User: The target is the Tsi6 domain-containing protein from Gammaproteobacteria, and the starting binder is an antibody Fv. Residues are numbered sequentially along each chain.

Target sequence: MTATDRLSLLQYEHLGLDDVAAAEFKVALGELRKLALGDRYEHHAALHLGDIAEAENRQQLDQTKNWGIGFLQGLTCAQTLTEEQVRALRGVFQAAAKRSLARMPG

Starting heavy and light chains: VH: QVQLKESGPGLVAPSQSLSITCTVSGFSLTSYRVHWVRQPPGKGLEWLGVIFKNGRTIYNSALMSRLSINRDNSKSQVFLKLNSLQTDDTAIYYCARSESAFRLEFAYWGQGTLVTVSA VL: DIQMTQSPASLSASVGETVTITCRASENVLYSLAWYQHKQGKSPQLLVYNTEFLAEGVPSRFSGSGSGTQFSLKINSLQPEDFGSYYCQHYYSSPLTFGGGTKLEIK

This is the structural model for those sequences.
């Protein structure tokens, strides 16, 4: 099973997103996988991207963004990834949140 | 406070259909996934299927020809229907809530309802 | 479908002992693995999620570890209330499947 096959399976079987949100999540996962952080970091980061994609309103989006910020701050404090890796991951989270916000009314 | 409660028929004859209602409180069905799990007497747990926040369903392939899951969001109810019952469908049936996309573990379970399929 | 093979099927231990239950997935499930305690006459209770995180209210004598295809649940300093059945469960893909269970009996 390729990484692309796995992403399609996840968006179909686990998220139950409409077509637009699913496409945005697929983009975010692709960006995450390009960082090549390894399974442990990729797994946990993908949880945050899923929460961001599932957000239905601005309050939920703000909450899921803040959870992601906390995760990044933890990685920074623990020095488990390089500063460049954390910065790149932050960019992936920010882009996902921007896409999710653009889908929301008001 | 999150709660789930199953209500079922107790005893059902073979070849008939089983209908179980899961009534939830403390959350909206449009915000969380609800799953069905059963346990035959003396056996392990078997996942039956899930209804997603948007109403889409996925079923265990072993049962998908006989199984349907529906809901009524305004009544906070999820429904399990299993057709063409056999005696090996005897089990305790549970509904359970999972949290998010990659966190499909079941933190909240109903009390379970025993359904016996017997002539 | 991903099969979960759980061992041992049954286990007898004394209060105060440390026990370990193992779970093997037939395919890589990353960290999407949970453990449940199931006592007769009760609904299952979540103990561990995402391989290693304790559910709310679960005593710290429980711990989970592993990744990929190999997972363990450890119970330190076994208490009388810990007897019952234990199940692992993956949630990496559909269908969600459980291990066959481990019955923990007090000696």

All structures and outcomes here are computed, not measured: each effect comes from comparing how a structure prediction model scores the interfaces.

Light L30 sits in CDR-L1. What does L30K do?

Expert: Predicted binding is improved, and L30K is carried into the template. L30 only grazes target R6, D39 and H43, whereas K30 forms a salt bridge with D39. The likely reason is charge: lysine is positive and D39 is negative, while leucine offers D39 nothing polar. Heavy R33 loses its H-bond to the backbone of target L15, a cost that evidently does not outweigh the gain.

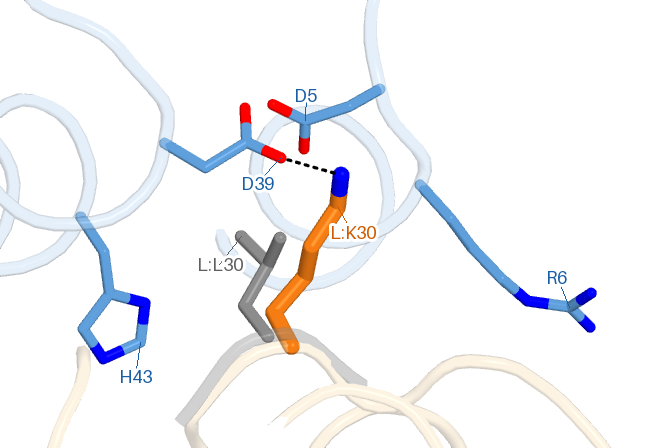
Close-up of light L30K, with the old side chain in gray, the new one in orange and target D5, R6, D39 and H43 in blue. In every panel, a dashed line is a polar contact in that particular model; the discussion ignores those that don't recur across predictions.

User: Take two replacements together: heavy L104G in CDR-H3 and light Y91D in CDR-L3. How does that variant compare with the template?

Expert: It is better again by prediction, and both replacements join the template. L104 packs on target L15, and G104 has no steady contact. Y91 has none either, but D91 makes an H-bond to target H14 through its own backbone, so the acidic side chain cannot be credited with that bond. The whole pose shifts. Heavy K53 trades its salt bridges with E54 and E56 for an H-bond to Q60, and heavy R56 now packs on L17 and D18. Neither replacement is tested alone, so the credit stays shared.

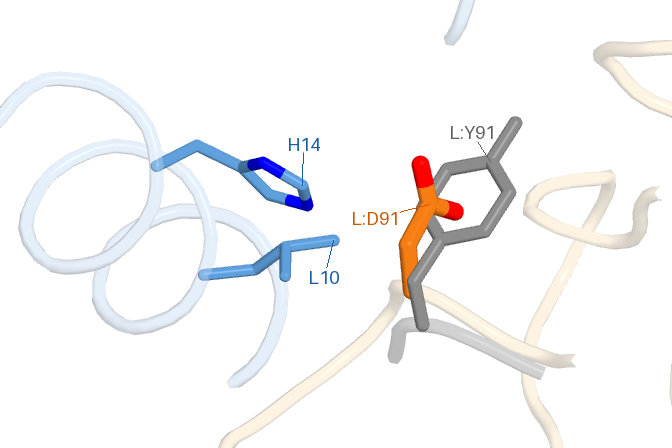
Close-up of light Y91D beside target L10 and H14.

User: Next, heavy R56K in CDR-H2 comes with heavy A101T in CDR-H3. What happens?

Expert: Predicted binding is about unchanged, so the template stays as it is. K56 gives up packing on target L17 and D18, but packs on G16 and H-bonds to the backbone of L17. T101 keeps the backbone H-bond to D51 that A101 makes, and its side chain adds packing on L15 and L47 with H-bonds to D51 and the backbone of L47. Light N50 loses its H-bond to H43. The longer list of contacts brings no clear predicted benefit, a reminder that counting contacts is not enough.

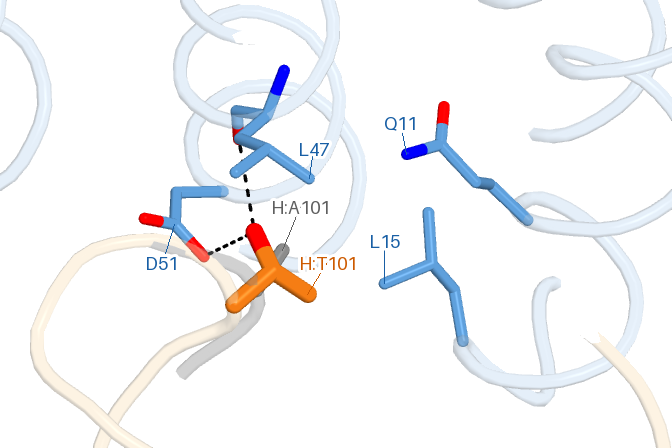
Close-up of heavy A101T with target Q11, L15, L47 and D51.

User: Heavy F52, in CDR-H2, packs on target H14, L15 and G16. What does F52Y change?

Expert: Very little: predicted binding is about the same, and F52 remains in the template. Y52 keeps all three packing contacts and adds an H-bond to the backbone of H14, while light N50 loses its H-bond to H43. Tyrosine retains the aromatic ring, which probably explains why it is tolerated. The extra H-bond does not produce a visible gain.

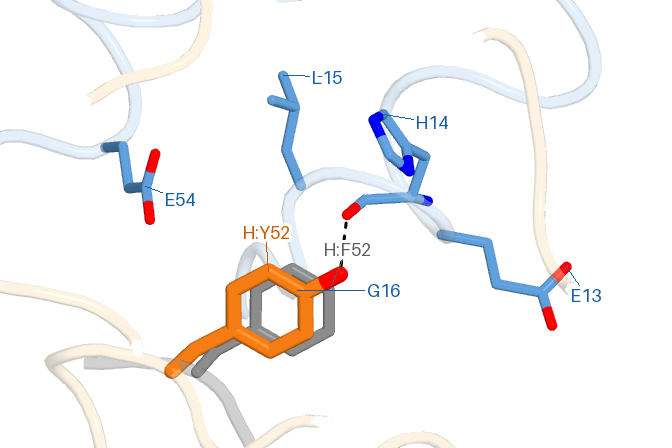
Close-up of heavy F52Y against target E13, H14, L15, G16 and E54.

User: Now heavy R56H in CDR-H2 is paired with light Y31S in CDR-L1. What is the effect?

Expert: Predicted binding is greatly reduced, and the template is kept. In it, R56 packs on target L17 and D18, and Y31 packs on D39, R40 and H43. The model cannot place the variant with confidence, so its new contacts are not worth interpreting. Both new side chains are smaller than the old ones, and lost reach or surface may contribute, but the pair does not show which replacement does the harm.

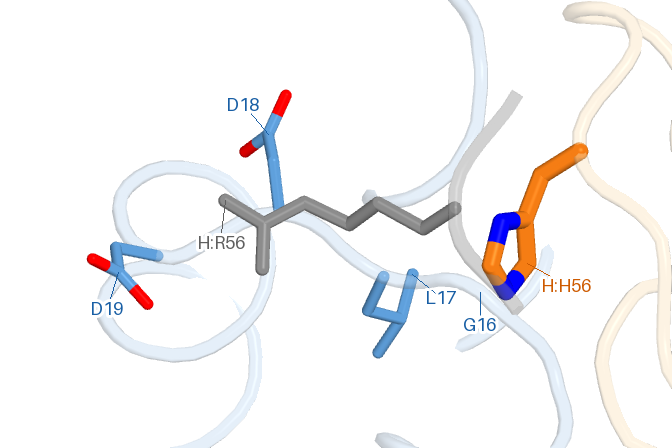
Close-up of heavy R56H near target G16, L17, D18 and D19.

User: Heavy E105M in CDR-H3 is combined with light K30E in CDR-L1. Where does that leave the interface?

Expert: Much weaker by prediction, so neither replacement is adopted. E105 has no steady target contact in the template, while K30 holds the salt bridge with D39. Again the variant has no reliably modelled arrangement. Charge offers a plausible reason: E30 would put a negative side chain where a positive one pairs with negative D39. Still, E105M is present too, so the blame cannot be assigned outright.

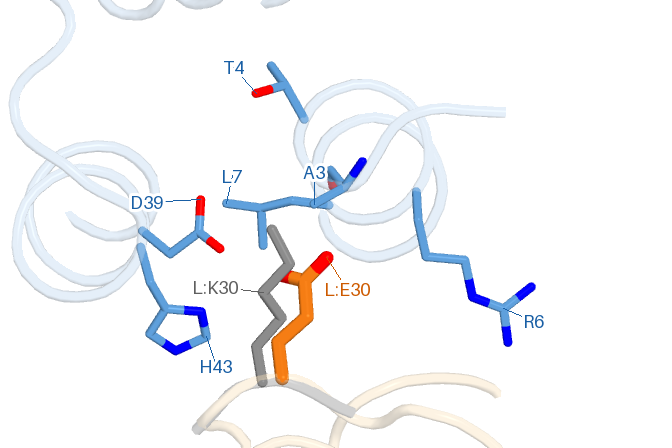
Close-up of light K30E with target A3, T4, R6, L7, D39 and H43.

User: Heavy N54 in CDR-H2 H-bonds to the backbone of target G16. What about N54I, on its own?

Expert: Predicted binding is reduced, and N54 stays. I54 packs on G16 but cannot replace the H-bond, because its side chain is purely hydrocarbon; that loss is the likeliest reason. The surroundings change as well. Heavy R56 exchanges its packing on L17 and D18 for an H-bond to the backbone of L17, heavy R103 packs on W67, and light K30 loses its salt bridge with D39.

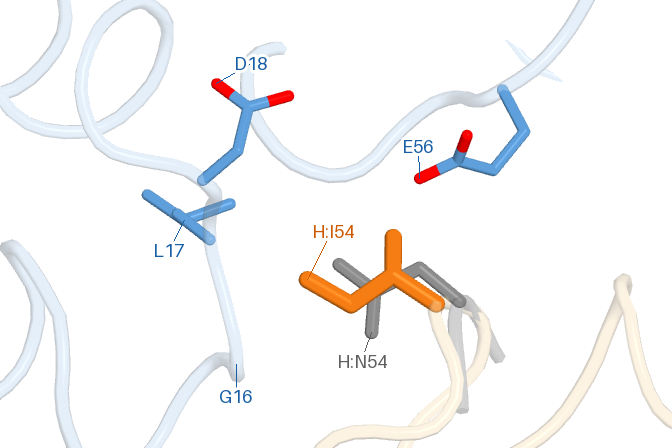
Close-up of heavy N54I with target G16, L17, D18 and E56.

User: Consider heavy S100K in CDR-H3 with light E27Y in CDR-L1. Does this variant help?

Expert: No, predicted binding is reduced and the template is retained. S100 packs on target W67, but K100 comes only lightly near D51. At position 27 both side chains sit at the margin: E27 touches R6 slightly, and Y27 touches M1 and R6 no more firmly. Heavy R103 gains a salt bridge with D51 and an H-bond to the backbone of L47. Against that, heavy A101 loses its backbone H-bond to D51, heavy F102 its packing on L47, and light N50 its H-bond to H43. The contacts pull both ways and do not isolate a cause.

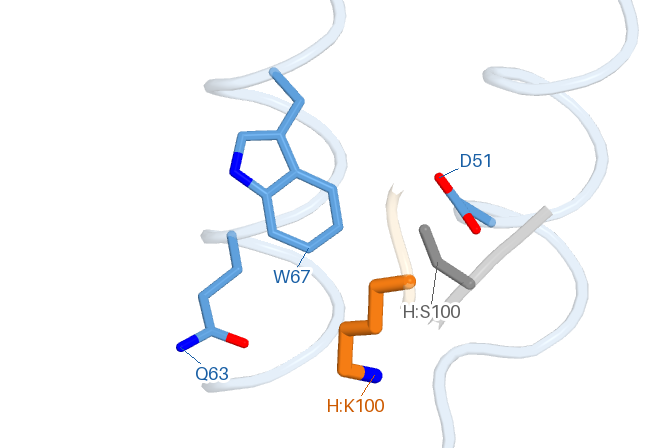
Close-up of heavy S100K with target D51, Q63 and W67.

User: Light Y31 in CDR-L1 packs on target D39, R40 and H43. What does Y31Q do alone?

Expert: Predicted binding is greatly reduced, so Y31 is kept. Q31 leaves only slight contact with R40 and H43. Glutamine is polar but lacks an aromatic ring, and losing that broad packing surface probably matters here. Two further contacts disappear: the H-bond from heavy K53 to Q60 and the one from the backbone of light D91 to H14.

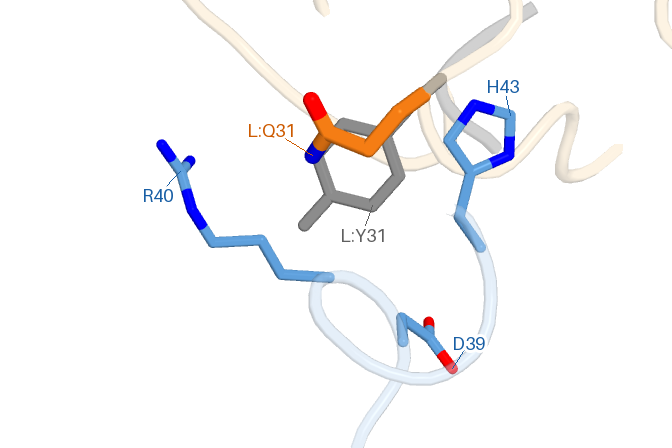
Close-up of light Y31Q against target D39, R40 and H43.

User: Heavy F52H in CDR-H2 is joined by light L96Q in CDR-L3. What is predicted?

Expert: Reduced binding, with the template unchanged. H52 H-bonds to the backbone of target H14 and still packs on L15 and G16, but no longer packs on H14. Q96 does pack on H14, which L96 only brushes, and heavy R56 gains an H-bond to the backbone of L17. These contacts do not readily explain the loss, and the two replacements are not separated.

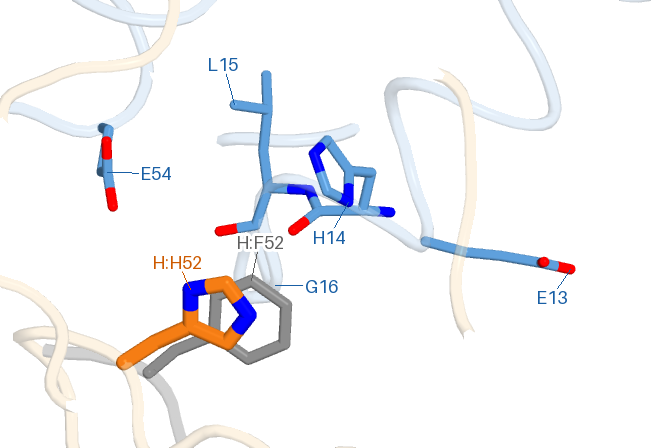
Close-up of heavy F52H with target E13, H14, L15, G16 and E54.

User: And heavy R56K by itself, without A101T?

Expert: Predicted binding is about unchanged, and R56 stays in the template. K56 swaps packing on target L17 and D18 for packing on G16 and an H-bond to the backbone of L17. Lysine, like arginine, is long and positively charged, which likely explains why the exchange is tolerated.

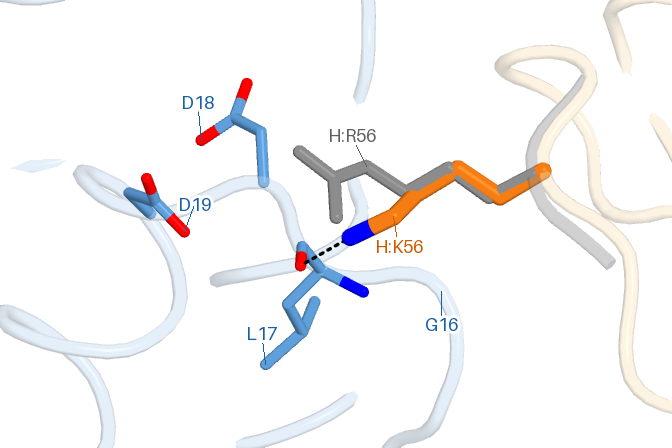
Close-up of heavy R56K near target G16, L17, D18 and D19.

User: Heavy R33H in CDR-H1 and heavy F52W in CDR-H2 are made together. How does the variant fare?

Expert: Predicted binding is improved, and both replacements enter the template. R33 has a salt bridge with target E54; H33 has an H-bond to it instead. W52 keeps packing on L15 and G16, loses H14 packing, and H-bonds to the backbone of H14. Those are the same contacts H52 makes, so they cannot by themselves account for the gain. The pose also shifts: heavy K53 regains its salt bridge with E54 and drops its H-bond to Q60, heavy N54 moves its H-bond from the backbone of G16 to that of L15, and heavy R56 packs on L15 rather than L17. Tryptophan's large aromatic surface may help, but the pair leaves this open.

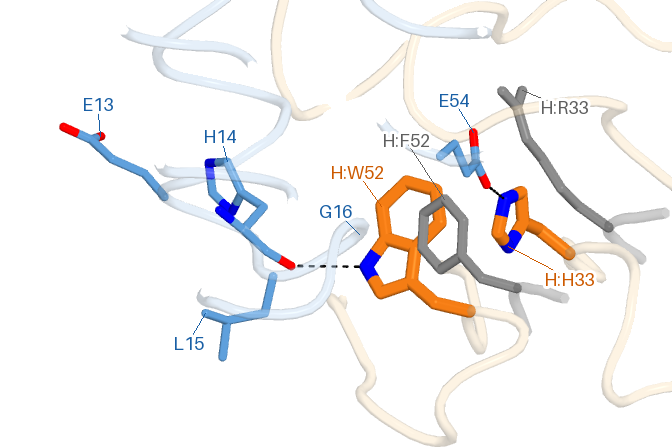
Close-up of heavy R33H and F52W with target E13, H14, L15, G16 and E54.

User: What follows from heavy R56L with heavy I58V, both in CDR-H2?

Expert: Predicted binding is reduced, so the template stands. R56 packs on target L15, H-bonds to the backbone of L17 and forms a salt bridge with D19; L56 keeps only the packing. I58 packs on H14, while the smaller V58 merely skims E13 and H14. Light K30 also loses packing on D39. The missing charge at position 56 is a reasonable suspect, though not an isolated one.

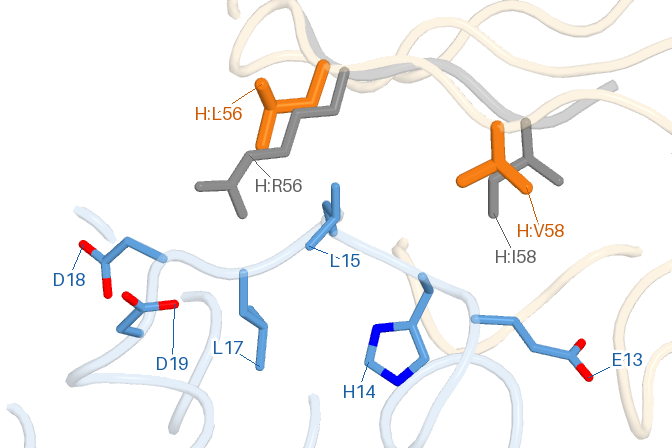
Close-up of heavy R56L and I58V with target E13, H14, L15, L17, D18 and D19.

User: Heavy K53N in CDR-H2 goes with heavy F102M in CDR-H3. What is the outcome?

Expert: Predicted binding is greatly reduced, and neither replacement is kept. K53 forms salt bridges with target E54 and E56, packs on both, and H-bonds to the backbone of E54; N53 retains just an H-bond to E56. F102 packs on Q11, L17, F25 and G50, whereas M102 packs on L15, F25, L47 and G50. Nearby, heavy N54 loses its H-bond to the backbone of L15, and heavy R56 and R103 lose packing on L15 and L47. Loss of lysine's positive charge beside two glutamates probably contributes, but the share due to F102M is unknown.

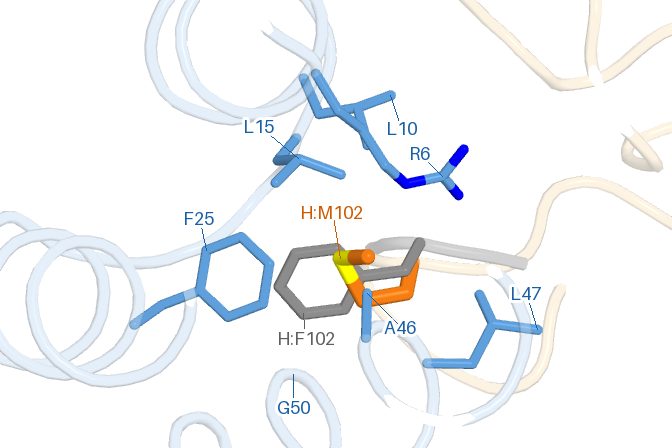
Close-up of heavy F102M with target R6, L10, L15, F25, A46, L47 and G50.

User: Heavy I58 in CDR-H2 packs on target H14. What does I58L do alone?

Expert: Predicted binding is about unchanged, and I58 is retained. L58 gives up the H14 packing and makes only slight contact with L10. Both side chains are hydrophobic and similar in size, and the packing on H14 appears to carry little weight.

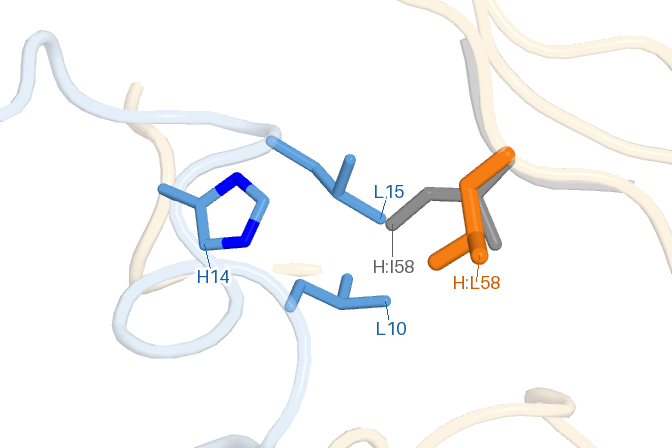
Close-up of heavy I58L with target L10, H14 and L15.

User: Heavy F102Y in CDR-H3 is combined with light E52W in CDR-L2. Is that better or worse?

Expert: Worse by prediction, leaving the template in place. Y102 packs on target Q11, L47, G50 and D51 and H-bonds to D51 and the backbones of L47 and D51, but gives up L17 and F25. E52 has a salt bridge with R40; W52 on the light chain packs on R40 and H44 instead. Light Y31 gains packing on H44, and heavy R56 loses its H-bond to the backbone of L17. Giving up the opposite-charge pair with R40 may outweigh the new contacts, though the two replacements remain entangled.

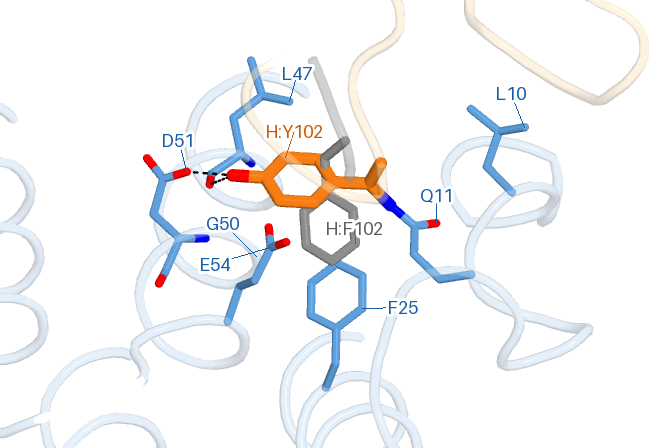
Close-up of heavy F102Y with target L10, Q11, F25, L47, G50, D51 and E54.

User: Light S94 in CDR-L3 packs on target H14. What about S94N?

Expert: Predicted binding is about unchanged, and S94 stays. N94 loses the packing on H14 and only lightly meets L10. Both residues are small and polar, and this contact seems dispensable.

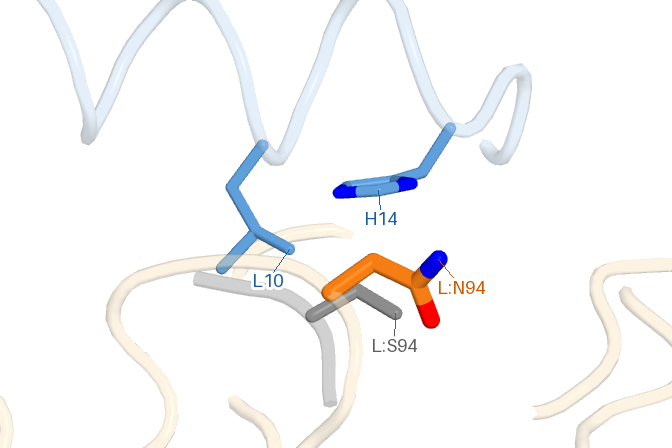
Close-up of light S94N with target L10 and H14.

User: Which design is the overall best, and what does this target want from a binder?

Expert: The best is the template carrying light L30K and Y91D with heavy L104G, R33H and F52W. Its predicted binding is far better than the starting design's.

Final heavy and light chains: VH: QVQLKESGPGLVAPSQSLSITCTVSGFSLTSYHVHWVRQPPGKGLEWLGVIWKNGRTIYNSALMSRLSINRDNSKSQVFLKLNSLQTDDTAIYYCARSESAFRGEFAYWGQGTLVTVSA VL: DIQMTQSPASLSASVGETVTITCRASENVKYSLAWYQHKQGKSPQLLVYNTEFLAEGVPSRFSGSGSGTQFSLKINSLQPEDFGSYYCQHDYSSPLTFGGGTKLEIK

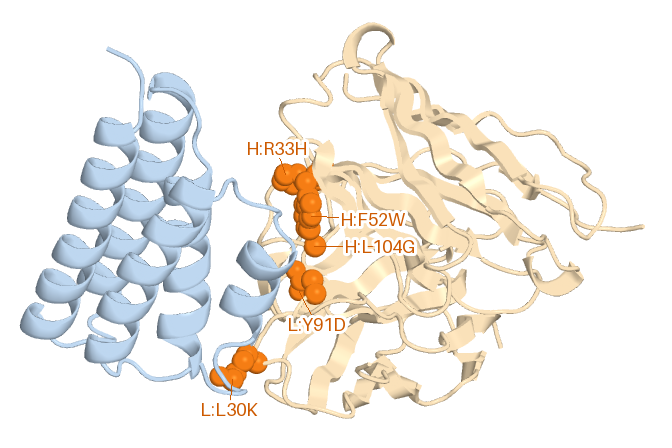
The whole final complex, with the target in pale blue, the binder in pale orange and the side chains changed from the start as orange spheres.

The predictions favor matching this target's charges. On the light chain, a positive residue at 30 suits D39, and E52 suits R40; the variants that remove these pairings do worse, though always with a second replacement present. On the heavy chain, K53 serves E54 and E56, and position 56 favors a long, positive side chain: lysine is tolerated, while histidine and leucine appear only in losing pairs.

Aromatic surface matters too. Light Y31 is the clearest case, since Y31Q alone is strongly unfavorable. Heavy position 52 accepts phenylalanine or tyrosine, and tryptophan appears in a winning pair; histidine appears in a losing one. Heavy F102 is best left alone for now, as methionine and tyrosine both occur in losing pairs. Heavy N54 should stay able to H-bond to the loop backbone around L15 and G16, because isoleucine alone does worse.

Heavy I58 and light S94 tolerate close substitutes. The joint gains from heavy L104G with light Y91D, and from heavy R33H with F52W, still need separating. Above all, avoid a negative charge facing D39, and avoid trading a charge pair or a key H-bond for packing alone.